A tryptophan sits in a loop on the surface of our target, a sulfurtransferase from Methylomonas sp. LL1, with its backbone open to hydrogen bonding. The binder is a nanobody, and both chains are numbered sequentially, without an antibody numbering scheme. All structures and binding effects here are predicted by computation, and none has been measured.

The target sequence: MLMVDGVVLETSADGFLRDARQWDQKVAEELARSCGIELCPAHWEILLFIRDYYFQFQHLPNARMFASAIRKKLGEDKAGSRYLQKLFPDGPLKYACKLAGLPKPPTCL

The starting nanobody: DVQLVESGGGSVQAGGSLRLSCAASGKTLSSSYVGWFRQAPGKEREGVAAGAAQSTRRYYADSVKGRFTVSLDNAENTVYLQMNSLKPEDTALYYCAAGELYGSSGVKVEGFDYWGQGTQVTVSS

Predicted structure:
């Protein structure tokens, strides 16, 4: 469960928001705080990107598609693994989805 | 070019209702933070109602809670303000505003990049 402005929002056991429509800036900031991340404009650019992707295609990218789609939309300098790892340690796609209030991405083997 | 055009203002008796509309072009409201603001003569512009348009979360000024409701029509790229139980204190010029999904919070003026020209609401005793 996540509390934002006195409202309880449902999350999975590993902290993913159950209803993507309950997401806004305050919810994103609370999700980020639970992960020890302070959101900056660079984070927001990626979060809004992945939300647009999700609602446009009705599914999440895998990690390779995530980087490829970032490269196309936002540029090569923002698609690098070092850049994304700095913003979202320990799994950029997973944490980007989590902080963007989206479902947990499938594990890619 | 982004344009916001309000309509639906007018004169009503206290206790009446009005529905304001804000039609947008050049910006998709469903991916925006949207809000309604008002300014009475001699007063500062104040936030009335706002929220991320796709979100079910909405923020209202205390003075309008339970009386005003914000809704969105994605197909028409239009946001509405339903105003019920109107009071003379609600008399003001009402503005529609849009901004990014971050940098705008609650019903604060900061963070809104685009503004309409306003529509007058007058509530008589």
């Amino acid at each position: 469960m996540l509390m934002v402005d006195g409202v309880v929002l449902e999350t999975s056991a590993d902290g993913f928001l159950r209803d993507a429509r309950q997401w806004d800036q305050k919810v994103a900031e609370e999700l980020a705080r639970s992960c020890g991340i302070e959101l900056c404009p660079a984070h927001w650019e990626i979060l809004l990107f992945i939300r647009d992707y999700y609602f446009q295609f009705q599914h999440l990218p895998n990690a390779r598609m995530f980087a490829s789609a970032i490269r196309k939309k936002l540029g090569e300098d923002k698609a690098g693994s070092r850049y994304l790892q700095k913003l979202f340690p320990d799994g950029p796609l997973k944490y980007a989805c989590k902080l963007a209030g989206l479902p947990k991405p499938p594990t890619c083997l | 070019d982004v344009q916001l055009v309000e309509s639906g203002g007018g004169s009503v008796q206290a206790g009446g209702s009005l529905r304001l509309s804000c039609a947008a072009s050049g910006k998709t409201l469903s991916s925006s933070y949207v809000g309604w603001f008002r300014q009475a003569p001699g007063k500062e512009r104040e936030g009335v109602a706002a929220g991320a348009a796709q979100s079910t979360r909405r923020y209202y000024a205390d003075s309008v809670k339970g009386r005003f409701t914000v809704s969105l029509d994605n197909a028409e790229n239009t946001v509405y303000l339903q105003m019920n139980s109107l009071k003379p204190e609600d008399t003001a010029l009402y503005y529609c505003a849009a901004g990014e999904l971050y940098g705008s919070s609650g019903v604060k003026v900061e963070g809104f990049d685009y503004w309409g020209q306003g529509t007058q609401v007058t509530v008589s005793s």

That tryptophan is the target's Trp23. In the nanobody's CDR2, Ser55 hydrogen bonds to its backbone and that of Arg21, while Arg57 forms salt bridges with target Asp5 and Asp24. CDR3 lies against the target's helical residues Gln25, Trp44 and Leu48. Each variant is made from the best design so far, the reference, and compared with it.

What does G111A do at a CDR3 glycine with no steady target contact? Predicted affinity decreases. The alanine makes no steady contact either; elsewhere, Thr56 gains a hydrogen bond to the target's Arg21 backbone and Tyr102 leaves target Leu48. The loop may need glycine's flexibility.

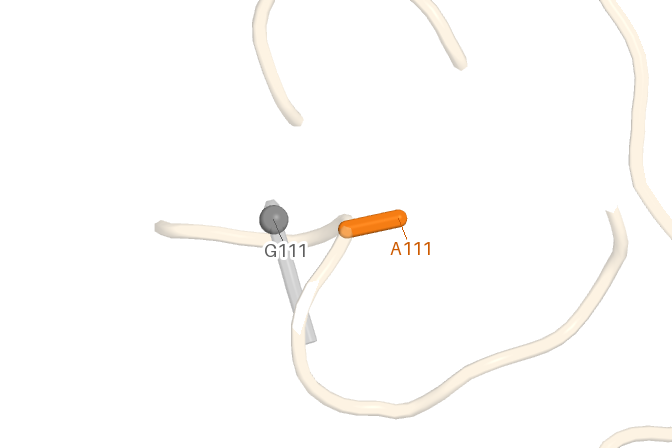
G111A has no target residue near enough to draw; in the close-ups, old side chains are gray, new ones orange and target residues blue. Here and below, any dashes link polar atoms that lie close in one sampled model; the text counts only contacts that most of the models share.

How does S55Y fare, putting an aromatic ring in place of the serine bonded to the target's Arg21 and Trp23 backbone? It scores far below the reference, and no reliable binding pose emerges. A serine this close to the target's main chain probably leaves no room for a ring.

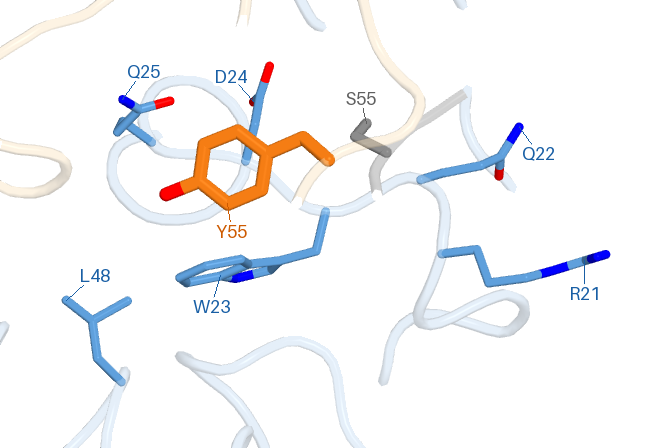
S55Y beside target Arg21, Trp23 and Asp24.

What follows from S31T/Y59Q/Y102M? Ser31 in CDR1 has no steady contact, Tyr59 in CDR2 hydrogen bonds to target Asp24 and rests on Lys26, and Tyr102 lies against target Gln25, Trp44 and Leu48. Predicted affinity increases, and this variant becomes the reference.

Thr31 now meets target Leu48 and Asp52, Met102 lies on Pro41 and Trp44, and Gln59 has no steady partner. The nanobody's Tyr33, Ala52 and Gln54 settle against target Gln25, Asp24 and Phe55 respectively, although Leu101 leaves Leu48 and Gly103 loses its bond to Gln25. Threonine's extra methyl and methionine's flexible chain may suit these nonpolar surfaces, but no single change can be credited.

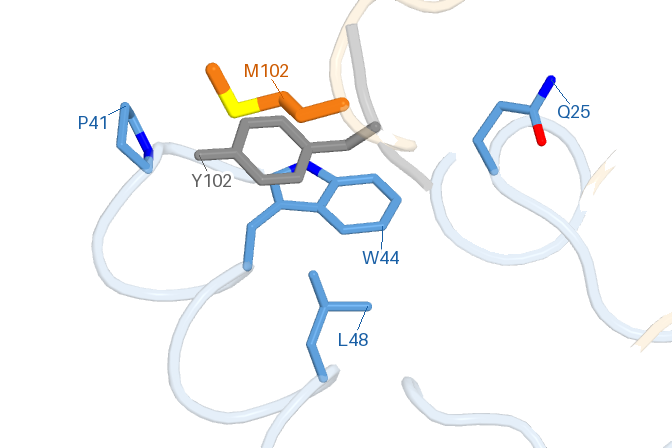
Y102M with target Gln25, Pro41, Trp44 and Leu48.

And T28Y/Y33N/M102V? In CDR1, Thr28 grazes target Asp52 and Tyr33 rests on Gln25, while Met102 covers target Pro41 and Trp44. This variant is far inferior by the score. Tyr28 only brushes target Asp52 and Gln56, Asn33 has no steady contact, and Val102 keeps only Trp44. The two shorter side chains probably cover too little, though their effects are mixed together.

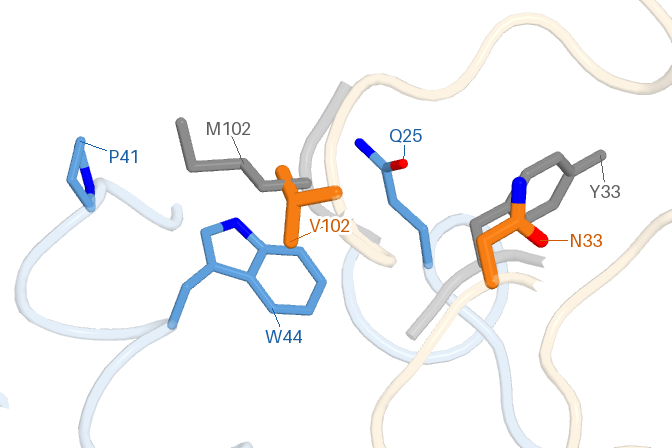
M102V and Y33N with target Gln25, Pro41 and Trp44.

What does Y33N do alone, replacing the ring that lies on target Gln25? Predicted affinity decreases sharply. Asn33 again finds no steady partner, even as the backbone of Met102 gains a hydrogen bond to that glutamine. This change is enough for a large loss, likely because asparagine lacks the ring's reach and broad face.

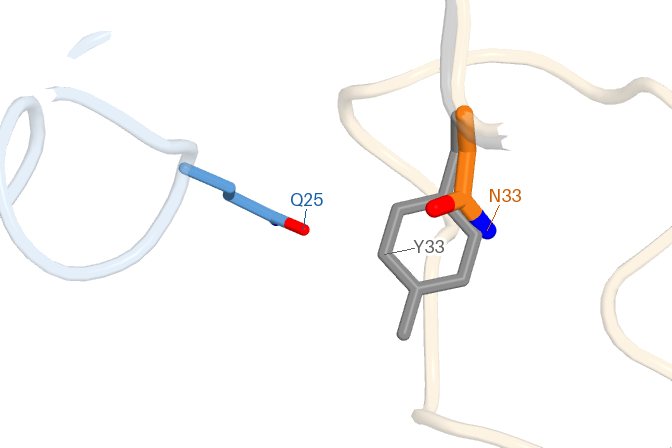
Y33N beside target Gln25.

Where does A52Y/M102L/S104H lead? Ala52 sits against target Asp24, Met102 against Pro41 and Trp44, and Ser104 in CDR3 just grazes target Gln25. The variant scores below the reference. Tyr52 reaches target Trp23, Asp24 and Arg51, hydrogen bonding to the arginine, but Leu102 misses Pro41 and His104 stays marginal. Tyr33 also comes off target Gln25, and Leu101 trades Trp23 for Leu48 and a backbone bond to Gln25. The added bulk may unsettle neighboring contacts.

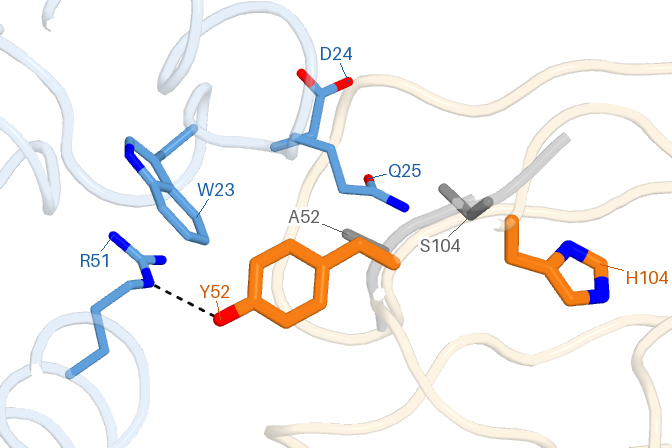
A52Y and S104H with target Trp23, Asp24, Gln25 and Arg51.

What about T28E/S30R/T56V? Thr28 and Ser30 both skim target Asp52, and Thr56 hydrogen bonds to the target's Arg21 backbone. Predicted affinity is essentially unchanged, so the reference stays. Arg30 forms a salt bridge with target Asp52, while Glu28 has no steady contact and Thr31 loses touch with that aspartate. Val56 lacks threonine's hydroxyl but keeps the main-chain bond and lies against target Arg21 and Gln22. Gains and losses may simply cancel.

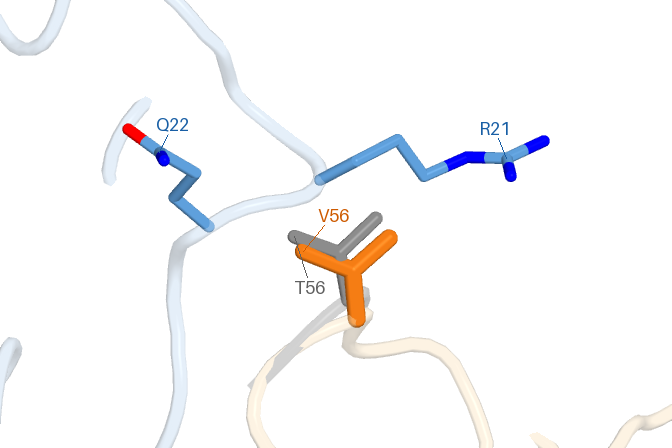
T56V with target Arg21 and Gln22.

How does L101N turn out, swapping the CDR3 leucine on target Trp23 for a polar residue of similar size? Predicted affinity decreases steeply. Asn101 merely brushes target Leu48. Met102 picks up Trp23 but loses Pro41, and Thr31 and Ala52 come away from target Leu48 and Asp24. An amide is probably a poor substitute for leucine's fit against the tryptophan.

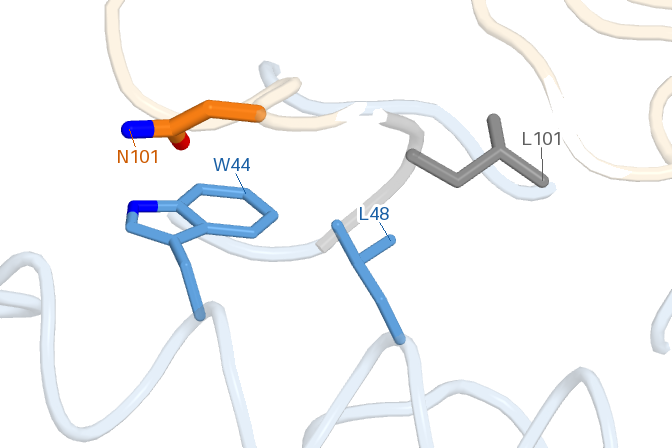
L101N with target Trp44 and Leu48, the old binder laid onto the new pose.

What happens with S55D, which puts a carboxylate where serine bonds to the target's Arg21 and Trp23 backbone? The variant is much inferior by the score and yields no dependable pose. Aspartate is larger than serine and cannot donate a hydrogen bond to a backbone carbonyl, and either difference could matter.

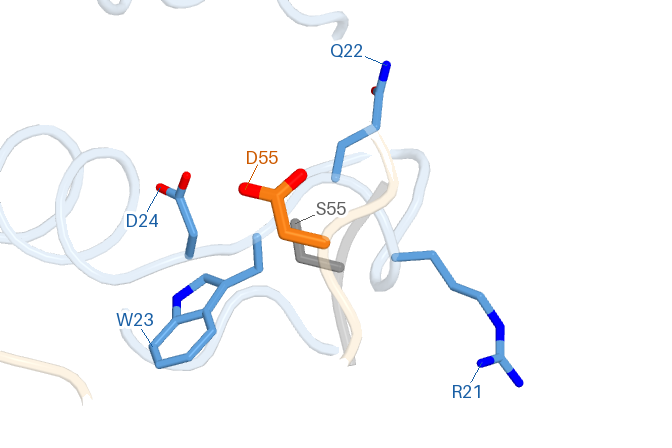
S55D laid onto the earlier design's pose, near target Arg21, Gln22, Trp23 and Asp24.

Now, what of S30N/S55E/R57L? Ser30 skims target Asp52, Ser55 holds the target backbone, and Arg57 pairs with target Asp5 and Asp24 while lying along Val4, Gln22 and Val27. This variant scores far below the reference, with no pose that can be trusted. Leucine cannot form salt bridges, but given the other changes at position 55, the glutamate alone might explain the loss.

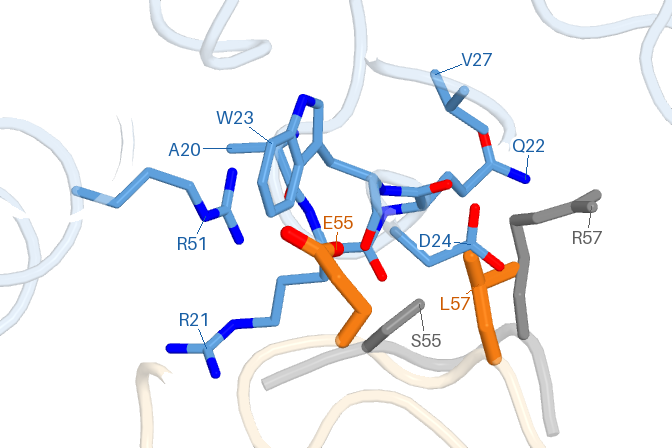
R57L and S55E laid onto the earlier design's pose, near target Arg21, Trp23, Asp24 and Val27.

What comes of S104A, removing the hydroxyl from a serine that hardly reaches target Gln25? Predicted affinity increases, and the change is carried into a new reference. Ala104 nestles against that glutamine and hydrogen bonds to it through its own backbone. A small nonpolar side chain may let the loop approach more closely than serine or histidine does.

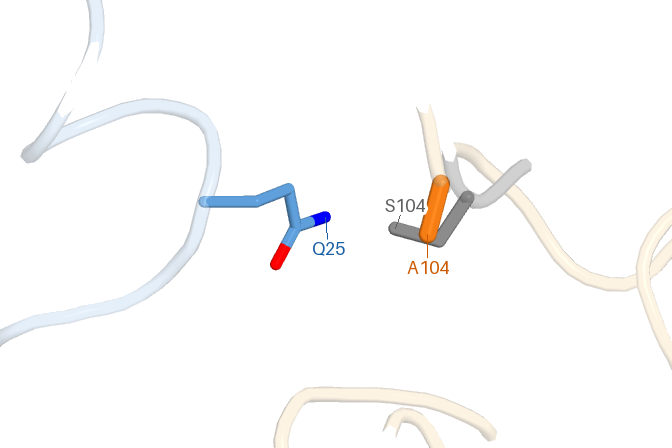
S104A beside target Gln25.

How does Y33N/Q54D/L101S compare? Tyr33 rests on target Gln25, and Leu101 now touches both Trp23 and Gln25. Gln54 in CDR2 lies on target Phe55 and bonds through its backbone to Arg51. The variant falls far below the reference by the score. The pose shifts, Asn33 has no steady contact, and Ser101 only grazes target Leu48. Asp54 keeps the glutamine's contacts and adds a salt bridge to target Arg51, which apparently cannot offset the lost packing.

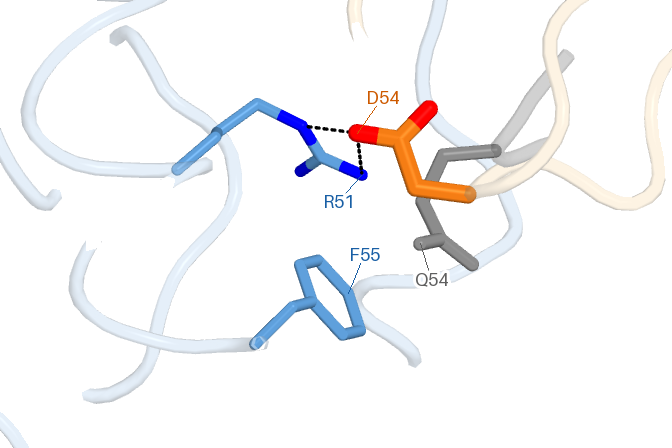
Q54D with target Arg51 and Phe55.

What does S55W bring, with an indole replacing the hydroxyl that bonds to the target's Arg21 and Trp23 backbone? Predicted affinity decreases greatly, and the model finds no convincing pose. Aromatic and acidic replacements have now behaved alike, which suggests a tight space suited to a small hydroxyl.

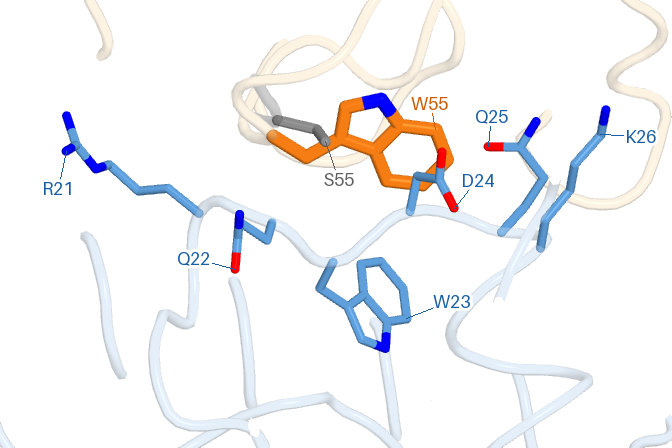
S55W laid onto the earlier design's pose, near target Arg21, Trp23, Asp24 and Gln25.

And Y33N/Q54L/L101N, where the old residues touch target Gln25, Arg51 and Phe55, and Trp23 and Gln25, respectively? It scores well below the reference, a large loss. The pose shifts, Asn33 is left without a steady partner, and Asn101 moves to target Leu48. Leu54 stays on target Phe55 but loses the bond to Arg51. Each asparagine is costly on its own, so we learn little about leucine at 54.

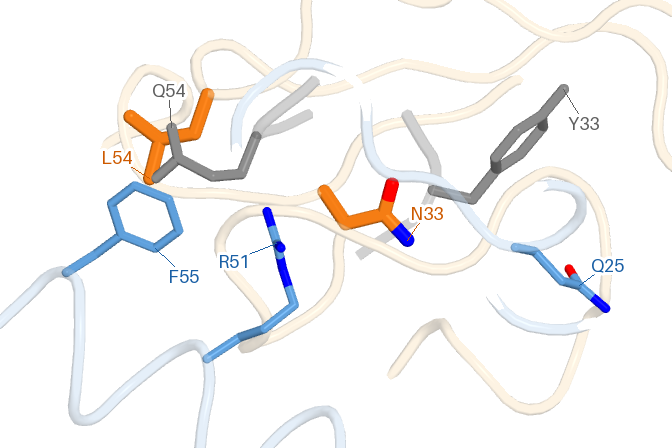
Q54L and Y33N with target Gln25, Arg51 and Phe55.

What difference does L101I make, exchanging the leucine on target Trp23 and Gln25 for its isomer? The variant is far inferior by the score. Ile101 touches target Gln25 and Trp44 but leaves Trp23. Gly103 gains a backbone bond to target Gln25, while Tyr33 loses that glutamine and Gln54 loses its bond to Arg51. Shape seems to count as well as hydrophobicity: isoleucine branches nearer the backbone and, like asparagine and serine here, misses Trp23.

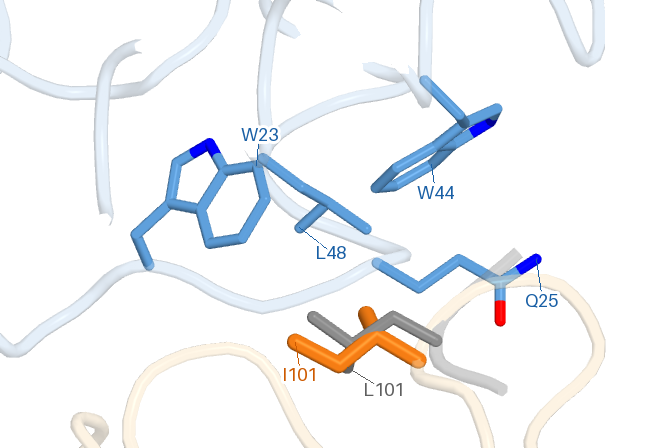
L101I with target Trp23, Gln25, Trp44 and Leu48.

What is the effect of Y33G, removing the whole side chain that rests on target Gln25? Predicted affinity decreases by a wide margin. Gly33 has no steady contact, and Thr31, Ala52 and Arg57 lose target Leu48, Asp24 and Val4 respectively. Since asparagine also fares badly, the ring probably supplies packing that smaller residues cannot, and it may brace its neighbors.

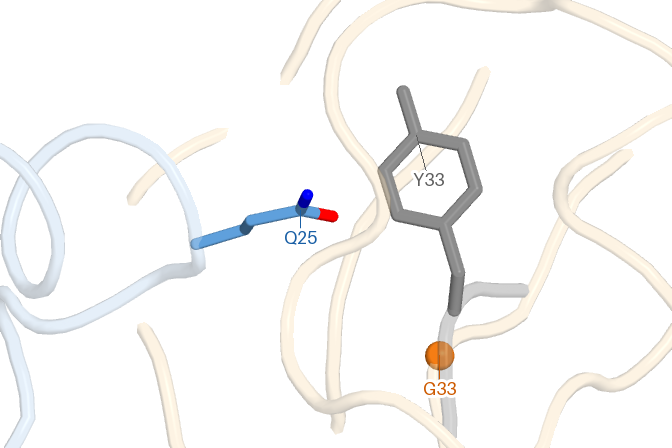
Y33G beside target Gln25.

The best design overall carries S31T/Y59Q/Y102M/S104A. It scores far above the starting nanobody, and its interface is predicted with confidence.

Its sequence: DVQLVESGGGSVQAGGSLRLSCAASGKTLSTSYVGWFRQAPGKEREGVAAGAAQSTRRQYADSVKGRFTVSLDNAENTVYLQMNSLKPEDTALYYCAAGELMGASGVKVEGFDYWGQGTQVTVSS

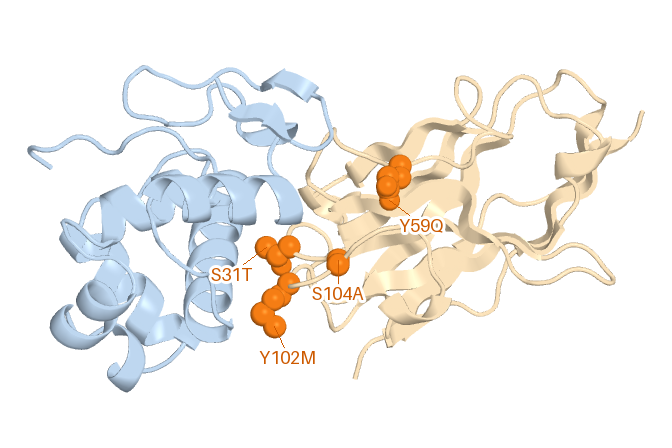
The whole final complex, with the target pale blue, the nanobody pale orange and the side chains that differ from the start as orange spheres.

So what does this target want from a binder? The predictions favor a small hydroxyl, Ser55, against the target's Arg21 and Trp23 backbone, with a main-chain bond from position 56 beside it. They favor leucine specifically at 101, on target Trp23, and both the ring of Tyr33 and a small Ala104 on target Gln25. The best model also places Arg57 with target Asp5 and Asp24, Gln54 on Arg51 and Phe55, Thr31 on Leu48 and Asp52, and Met102 on Pro41 and Trp44, though none of these is tested alone.

The predictions disfavor bulky or acidic residues at 55, small ones at 33, polar or beta-branched ones at 101, and alanine in place of Gly111. Variants that add a salt bridge to target Arg51 or Asp52 bring no net predicted gain, so the modelled interface seems to reward a close fit around the target's Trp23 and Gln25 above all.